Mutations in a nanobody designed against YqfC

The target was the sporulation protein YqfC from Halobacillus.

Target sequence: MSKWQNQLRNWVSQYFDLPADVMLDLPRITTIGSLHAYVENCTGLLHFSDQEVRIQYRRGELSIKGKDLRIKMMLKEELLLEGELQSIDFKELKEGGVE

Starting nanobody, numbered sequentially: QVKLEESGGGLVQAGGSLRLSCAASERLSSLSYMAWFRQAPGAEREFVAVINWGDGSTYYADSVKGRFTISRDNAKVTVYLQMNNLKREDTAVYFCAVKLGGLPTTVGRFYDYWGQGTQVTVSS

Here is the predicted structure of the unmutated complex.
Amino acid sequence: MSKWQNQLRNWVSQYFDLPADVMLDLPRITTIGSLHAYVENCTGLLHFSDQEVRIQYRRGELSIKGKDLRIKMMLKEELLLEGELQSIDFKELKEGGVE
Amino acid sequence: QVKLEESGGGLVQAGGSLRLSCAASERLSSLSYMAWFRQAPGAEREFVAVINWGDGSTYYADSVKGRFTISRDNAKVTVYLQMNNLKREDTAVYFCAVKLGGLPTTVGRFYDYWGQGTQVTVSS
């Protein structure tokens, strides 16, 4: 709503330079050191605490662990996470061979 | 301002079934989600199921998968929870919630509007 919120959104889009039309089924994660994670092609948020975020994507789950984790932005298929990131783990669905 | 009104709760014997309903006071966009949460005495509120208002896709907590079915009626702006093979552990106040956009989620604090809750009690 505010001008400042629009400027932040523009800054995130410009800084990450992420292609909006990418047709991949895979999660794309862009990190800036251990401070920010920008997740694309996600399909759901399965768990959130200040120590762990679990994110659904088409082929499985993504687990991001850390400290003071915060969700700064959540869009239809995108999520911006901030905090002290410690690990990023991919887990393919047990039935991922079906799709 | 979306008002949510749950109904269908009650007392049921273990192994039995109940169907919960939740009507929203106004139409929801195709970007919305409706969900059921529950809170047992002395416990934290937990996710049960969510449905995408637009495409009807669903997601369930592991503890209810195969026994509960979430569904919707877009015309009545109503979401349902069909609960089968009920267990004592399903005893809780069941809450309906709406999220107006973003990702579907199991995390309650991201839901925008909440109903008052309806009690489900499963006796042995």

All structures and effects on binding described here were predicted by computation, not measured in a laboratory.

The first variant carried T106N in the nanobody's CDR3 loop. The starting design, which served as the reference, could not be placed reliably on the target, so T106 had no known partners. Next to the reference, the variant was predicted to bind worse. Its placement was also uncertain, leaving no contacts to explain the result.

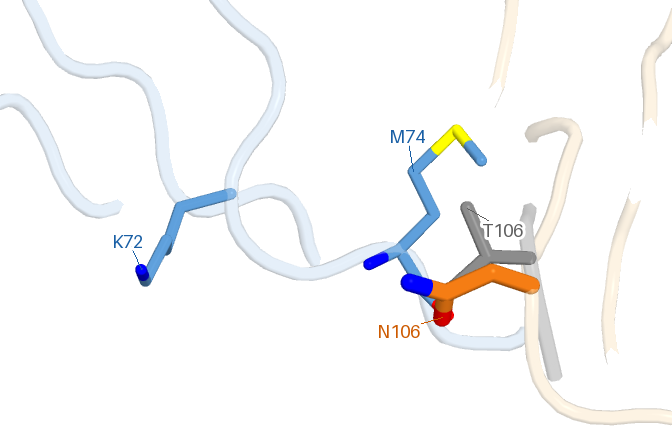
T106N near target K72 and M74, with the old binder laid onto the new pose (old side chain gray, new orange, target residues blue). These views use one predicted model apiece and draw its polar contacts as dashes; a bond that most other predictions lack is treated as absent in the text.

L103Y/T105A put an aromatic ring in place of one CDR3 leucine and removed a nearby hydroxyl, again at positions without established contacts. Owing to the pair, the modelled complex weakened. No dependable pose emerged, and neither mutation could be singled out.

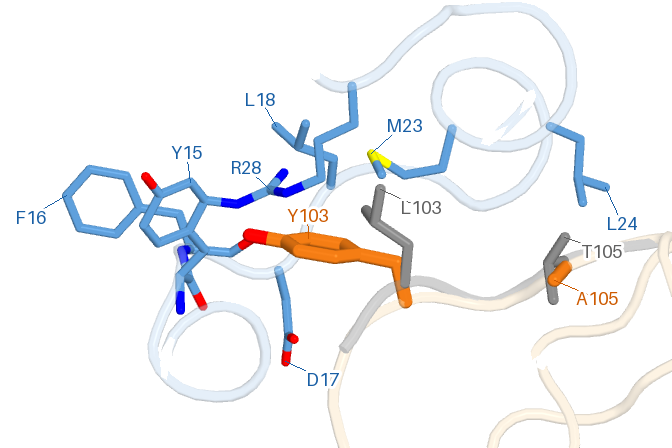
L103Y/T105A near target F16, L18 and M23, with the old binder laid onto the new pose.

G102F added a large ring to a CDR3 glycine whose partners were unknown. The change seemed to hurt predicted binding. The pose remained unresolved, though the loop may have needed the backbone freedom that glycine allows.

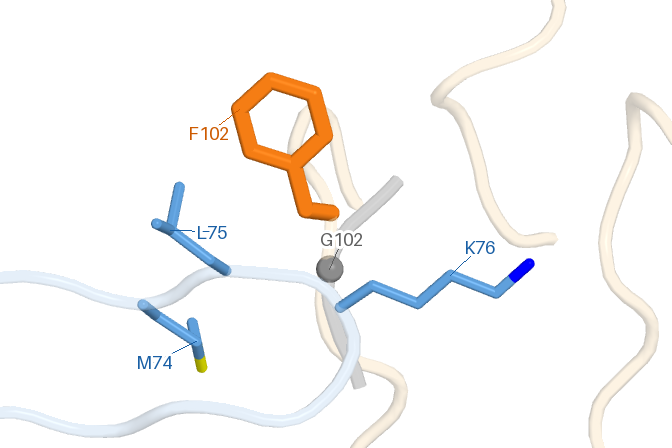
G102F with target M74, L75 and K76.

L103K/P104L introduced a positive charge and released a proline's constraint on the loop, with neither original residue yet located on the target. This variant was expected to bind less well than the reference. It found no convincing position, so the cause stayed open.

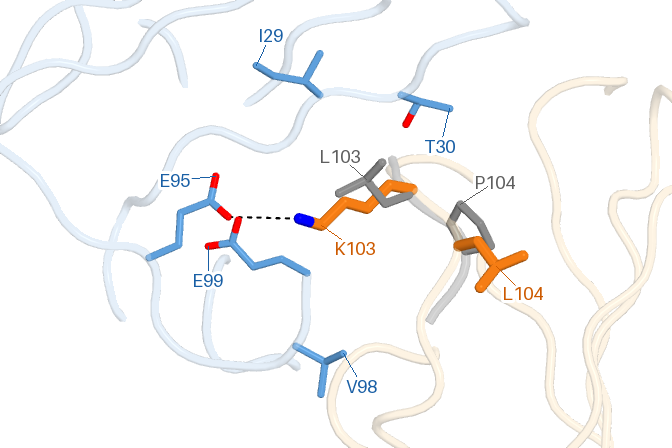
L103K/P104L near target I29, T30 and E95, with the old binder laid onto the new pose.

G102D/L103V made the same unplaced stretch acidic and shortened its leucine. With these mutations, the computed complex weakened. There was still no trustworthy interface in which to separate the effects of charge, size and flexibility.

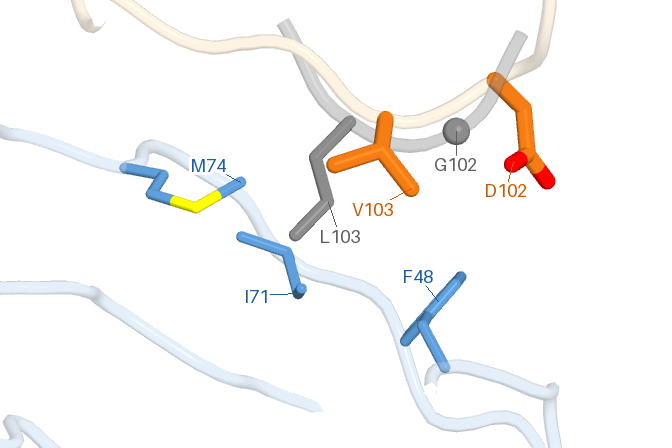
G102D/L103V near target F48, I71 and M74, with the old binder laid onto the new pose.

G102S/F110M gave the glycine a small polar side chain and exchanged a ring later in CDR3 for a flexible chain. Neither original residue had assigned contacts. The change appeared to harm predicted binding, and the variant's orientation was too uncertain to show why.

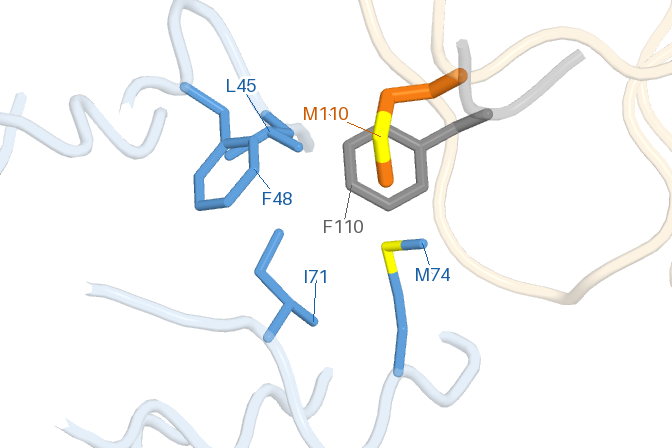
F110M with target L45, F48, I71 and M74.

G102P replaced the most flexible residue with the most constrained, still without a known partner. The variant was predicted to bind worse than the reference and gained no reliable pose. Every substitution at 102 had now fared poorly, consistent with a need for glycine, although only the phenylalanine and proline were tested alone.

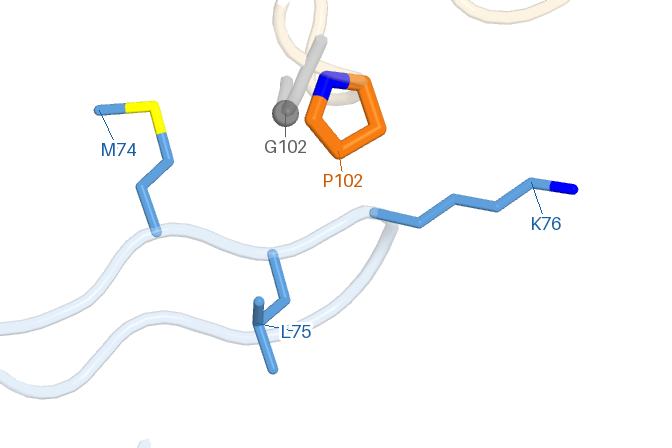
G102P with target M74, L75 and K76.

R109Q exchanged a long, positively charged CDR3 residue of unknown contacts for a shorter neutral one. Owing to this mutation, the modelled complex strengthened, and the variant became the reference. A credible pose appeared, with Q109 resting against target F48 and CDR3 running along the target strand around L45. Glutamine may have been easier than arginine to accommodate beside this largely nonpolar surface.

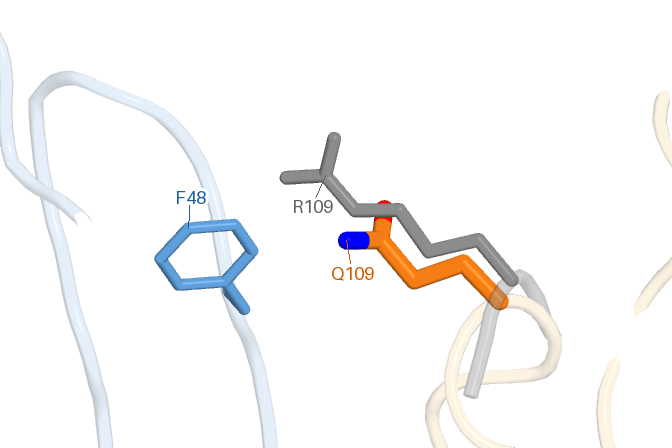
R109Q with target F48.

L103W/T106F enlarged two residues in that interface. L103 lay against target C42, T43, G44, M74, K76, E77 and L79, and its backbone hydrogen-bonded to that of L75. T106 made a backbone hydrogen bond with target L45 and also bonded to the backbone of L46. The change seemed to hurt predicted binding greatly. The defined pose was lost, possibly because one or both rings were too bulky to let the backbones meet.

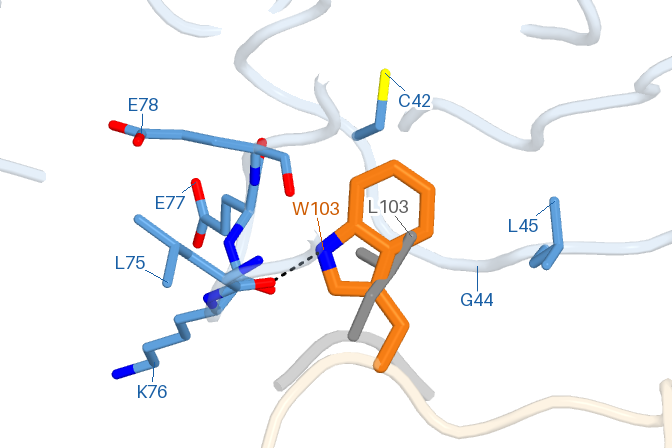
L103W with target C42, G44, L45 and L75 to E78.

T106L altered only the threonine that bonded to the backbones of target L45 and L46. Next to the reference, this variant was predicted to bind worse, and it could no longer be placed with confidence. Leucine lacks both threonine's hydroxyl and its branch at the β-carbon, a shape that favors an extended backbone. Either loss, or the added bulk, could have mattered.

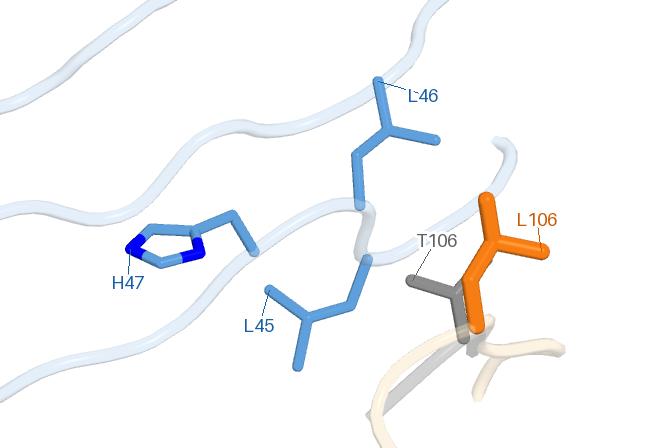
T106L with target L45, L46 and H47.

P104M/T106V replaced that threonine with a nonpolar residue of similar shape and also changed P104, which touched target T43 and G44 and shared a backbone hydrogen bond with L45. With the pair, the computed complex strengthened greatly, and this variant, retaining Q109, became the reference. Both positions kept their backbone bonds to target L45. M104 touched G44 but not T43, V106 lay against L46 in place of the former hydrogen bond, and binder L103 lost contact with target L79.

The hydroxyl at 106 was thus dispensable in this setting. A small β-branched residue probably suited the site, which would fit the poorer results with asparagine, leucine and phenylalanine. Replacing proline also supplied a backbone NH, which may have eased pairing with the target strand. Neither mutation was tested alone, so the gain belonged to the pair.

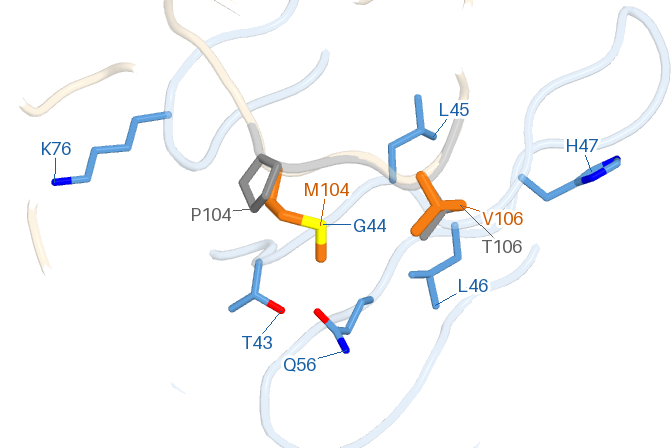
P104M/T106V with target T43 to H47, Q56 and K76.

G102W/M104Q placed a large ring where glycine only grazed target M74, L75 and K76, and a polar amide where methionine touched G44 and paired with the L45 backbone. The change seemed to do severe harm to predicted binding. No reliable pose survived. Another failure at 102 again suggested a need for glycine, though the glutamine may have contributed.

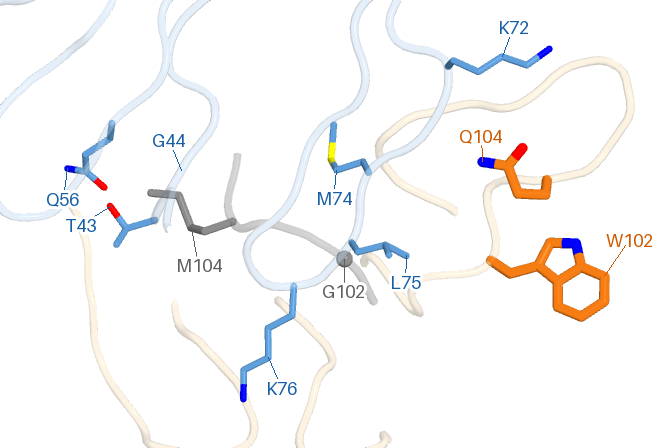
G102W/M104Q near target T43, G44 and M74 to K76, with the variant laid onto the earlier design's pose.

V107T/F110L altered two neighboring hydrophobic contacts in CDR3. V107 sat against target L45, H47 and F48, and F110 against L45, F48, I71 and M74. The variant was expected to bind far worse than the reference, and its position became uncertain. A hydroxyl at 107 and the loss of the ring at 110 could each have spoiled the fit to this nonpolar patch.

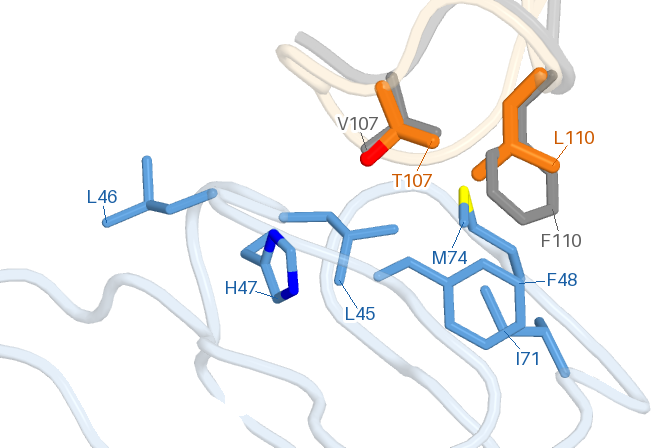
V107T/F110L with target L45 to F48, I71 and M74.

F110Y added just a hydroxyl to the ring that lay among target L45, F48, I71 and M74. Owing to this mutation, the modelled complex weakened sharply. Y110 touched the same residues, so the contacts alone did not explain the loss. The hydroxyl may have crowded the site or been shielded from water without gaining a hydrogen-bond partner. Together with the methionine and leucine variants, this suggested a preference for a nonpolar ring.

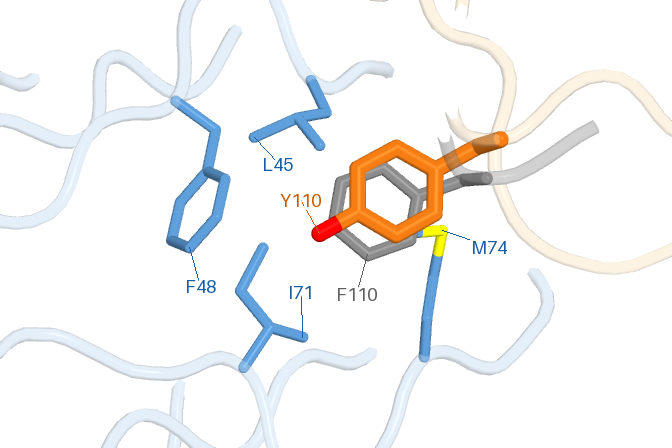
F110Y with target L45, F48, I71 and M74.

L103W/M104N enlarged the leucine, which now contacted target C42 to L45 and M74 and bonded to the L75 backbone. It also put a short polar residue in place of the methionine beside target G44 and L45. The change appeared to hurt predicted binding badly, leaving no dependable pose. Both variants containing W103 had suffered large losses, hinting at limited room, but each carried a second mutation.

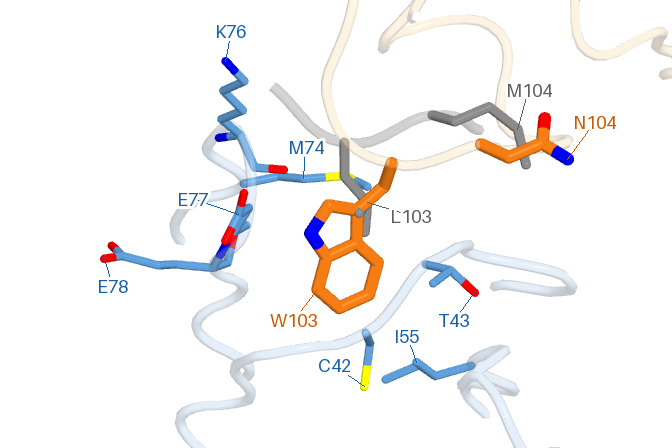
L103W/M104N with target C42, T43, I55, M74 and K76 to E78.

L103S/T105F shrank that same leucine to a polar residue and put a ring in place of T105, which touched target L45 and hydrogen-bonded to its backbone. Next to the reference, the variant was predicted to bind far worse, and its placement was unresolved. Serine probably gave up much of leucine's packing, while phenylalanine may have disturbed the close approach to L45.

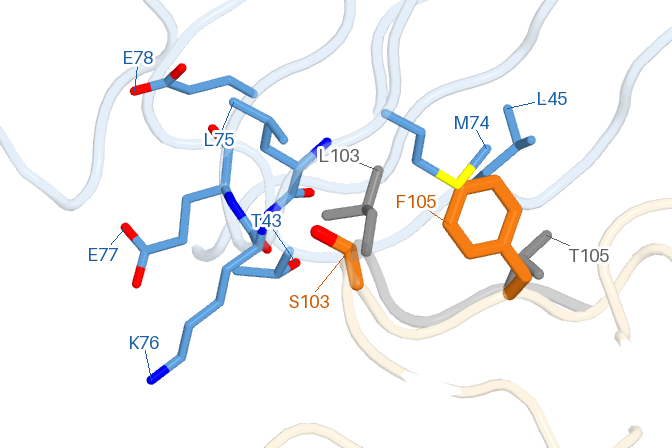
L103S/T105F near target T43, L45 and M74 to E78, with the variant laid onto the earlier design's pose.

The best design overall was P104M/T106V/R109Q. It was predicted to bind far better than the starting nanobody, with moderate confidence in its interface.

Final sequence: QVKLEESGGGLVQAGGSLRLSCAASERLSSLSYMAWFRQAPGAEREFVAVINWGDGSTYYADSVKGRFTISRDNAKVTVYLQMNNLKREDTAVYFCAVKLGGLMTVVGQFYDYWGQGTQVTVSS

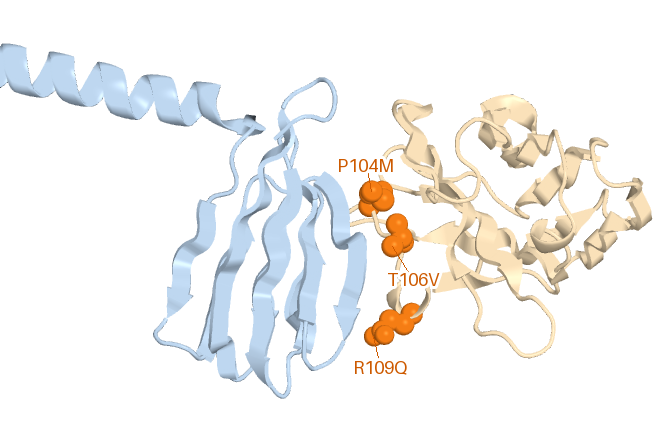
The whole final complex, with the target pale blue, the binder pale orange and side chains that differ from the start as orange spheres.

The predictions favored a binder whose CDR3 ran along the target strand around L45, held by hydrogen bonds from positions 104 to 106 to that residue's backbone and from 103 to the backbone of L75. Nonpolar side chains filled the surrounding surface: L103 between target C42 to L45 and M74, V107 against L45, H47 and F48, and F110 among L45, F48, I71 and M74. Binder Y59 in CDR2, which was never varied, joined V106 against target L46.

The preferred loop had glycine at 102, leucine at 103, threonine at 105, methionine at 104 together with a small β-branched valine at 106, and neutral glutamine rather than arginine at 109, beside target F48. The clearest things to avoid, each tested alone, were a ring or proline at 102, asparagine or leucine at 106, and a hydroxyl on the ring at 110. Paired mutations argued less directly against large rings at 103, 105 and 106, and against polar side chains at 103, 104 and 107.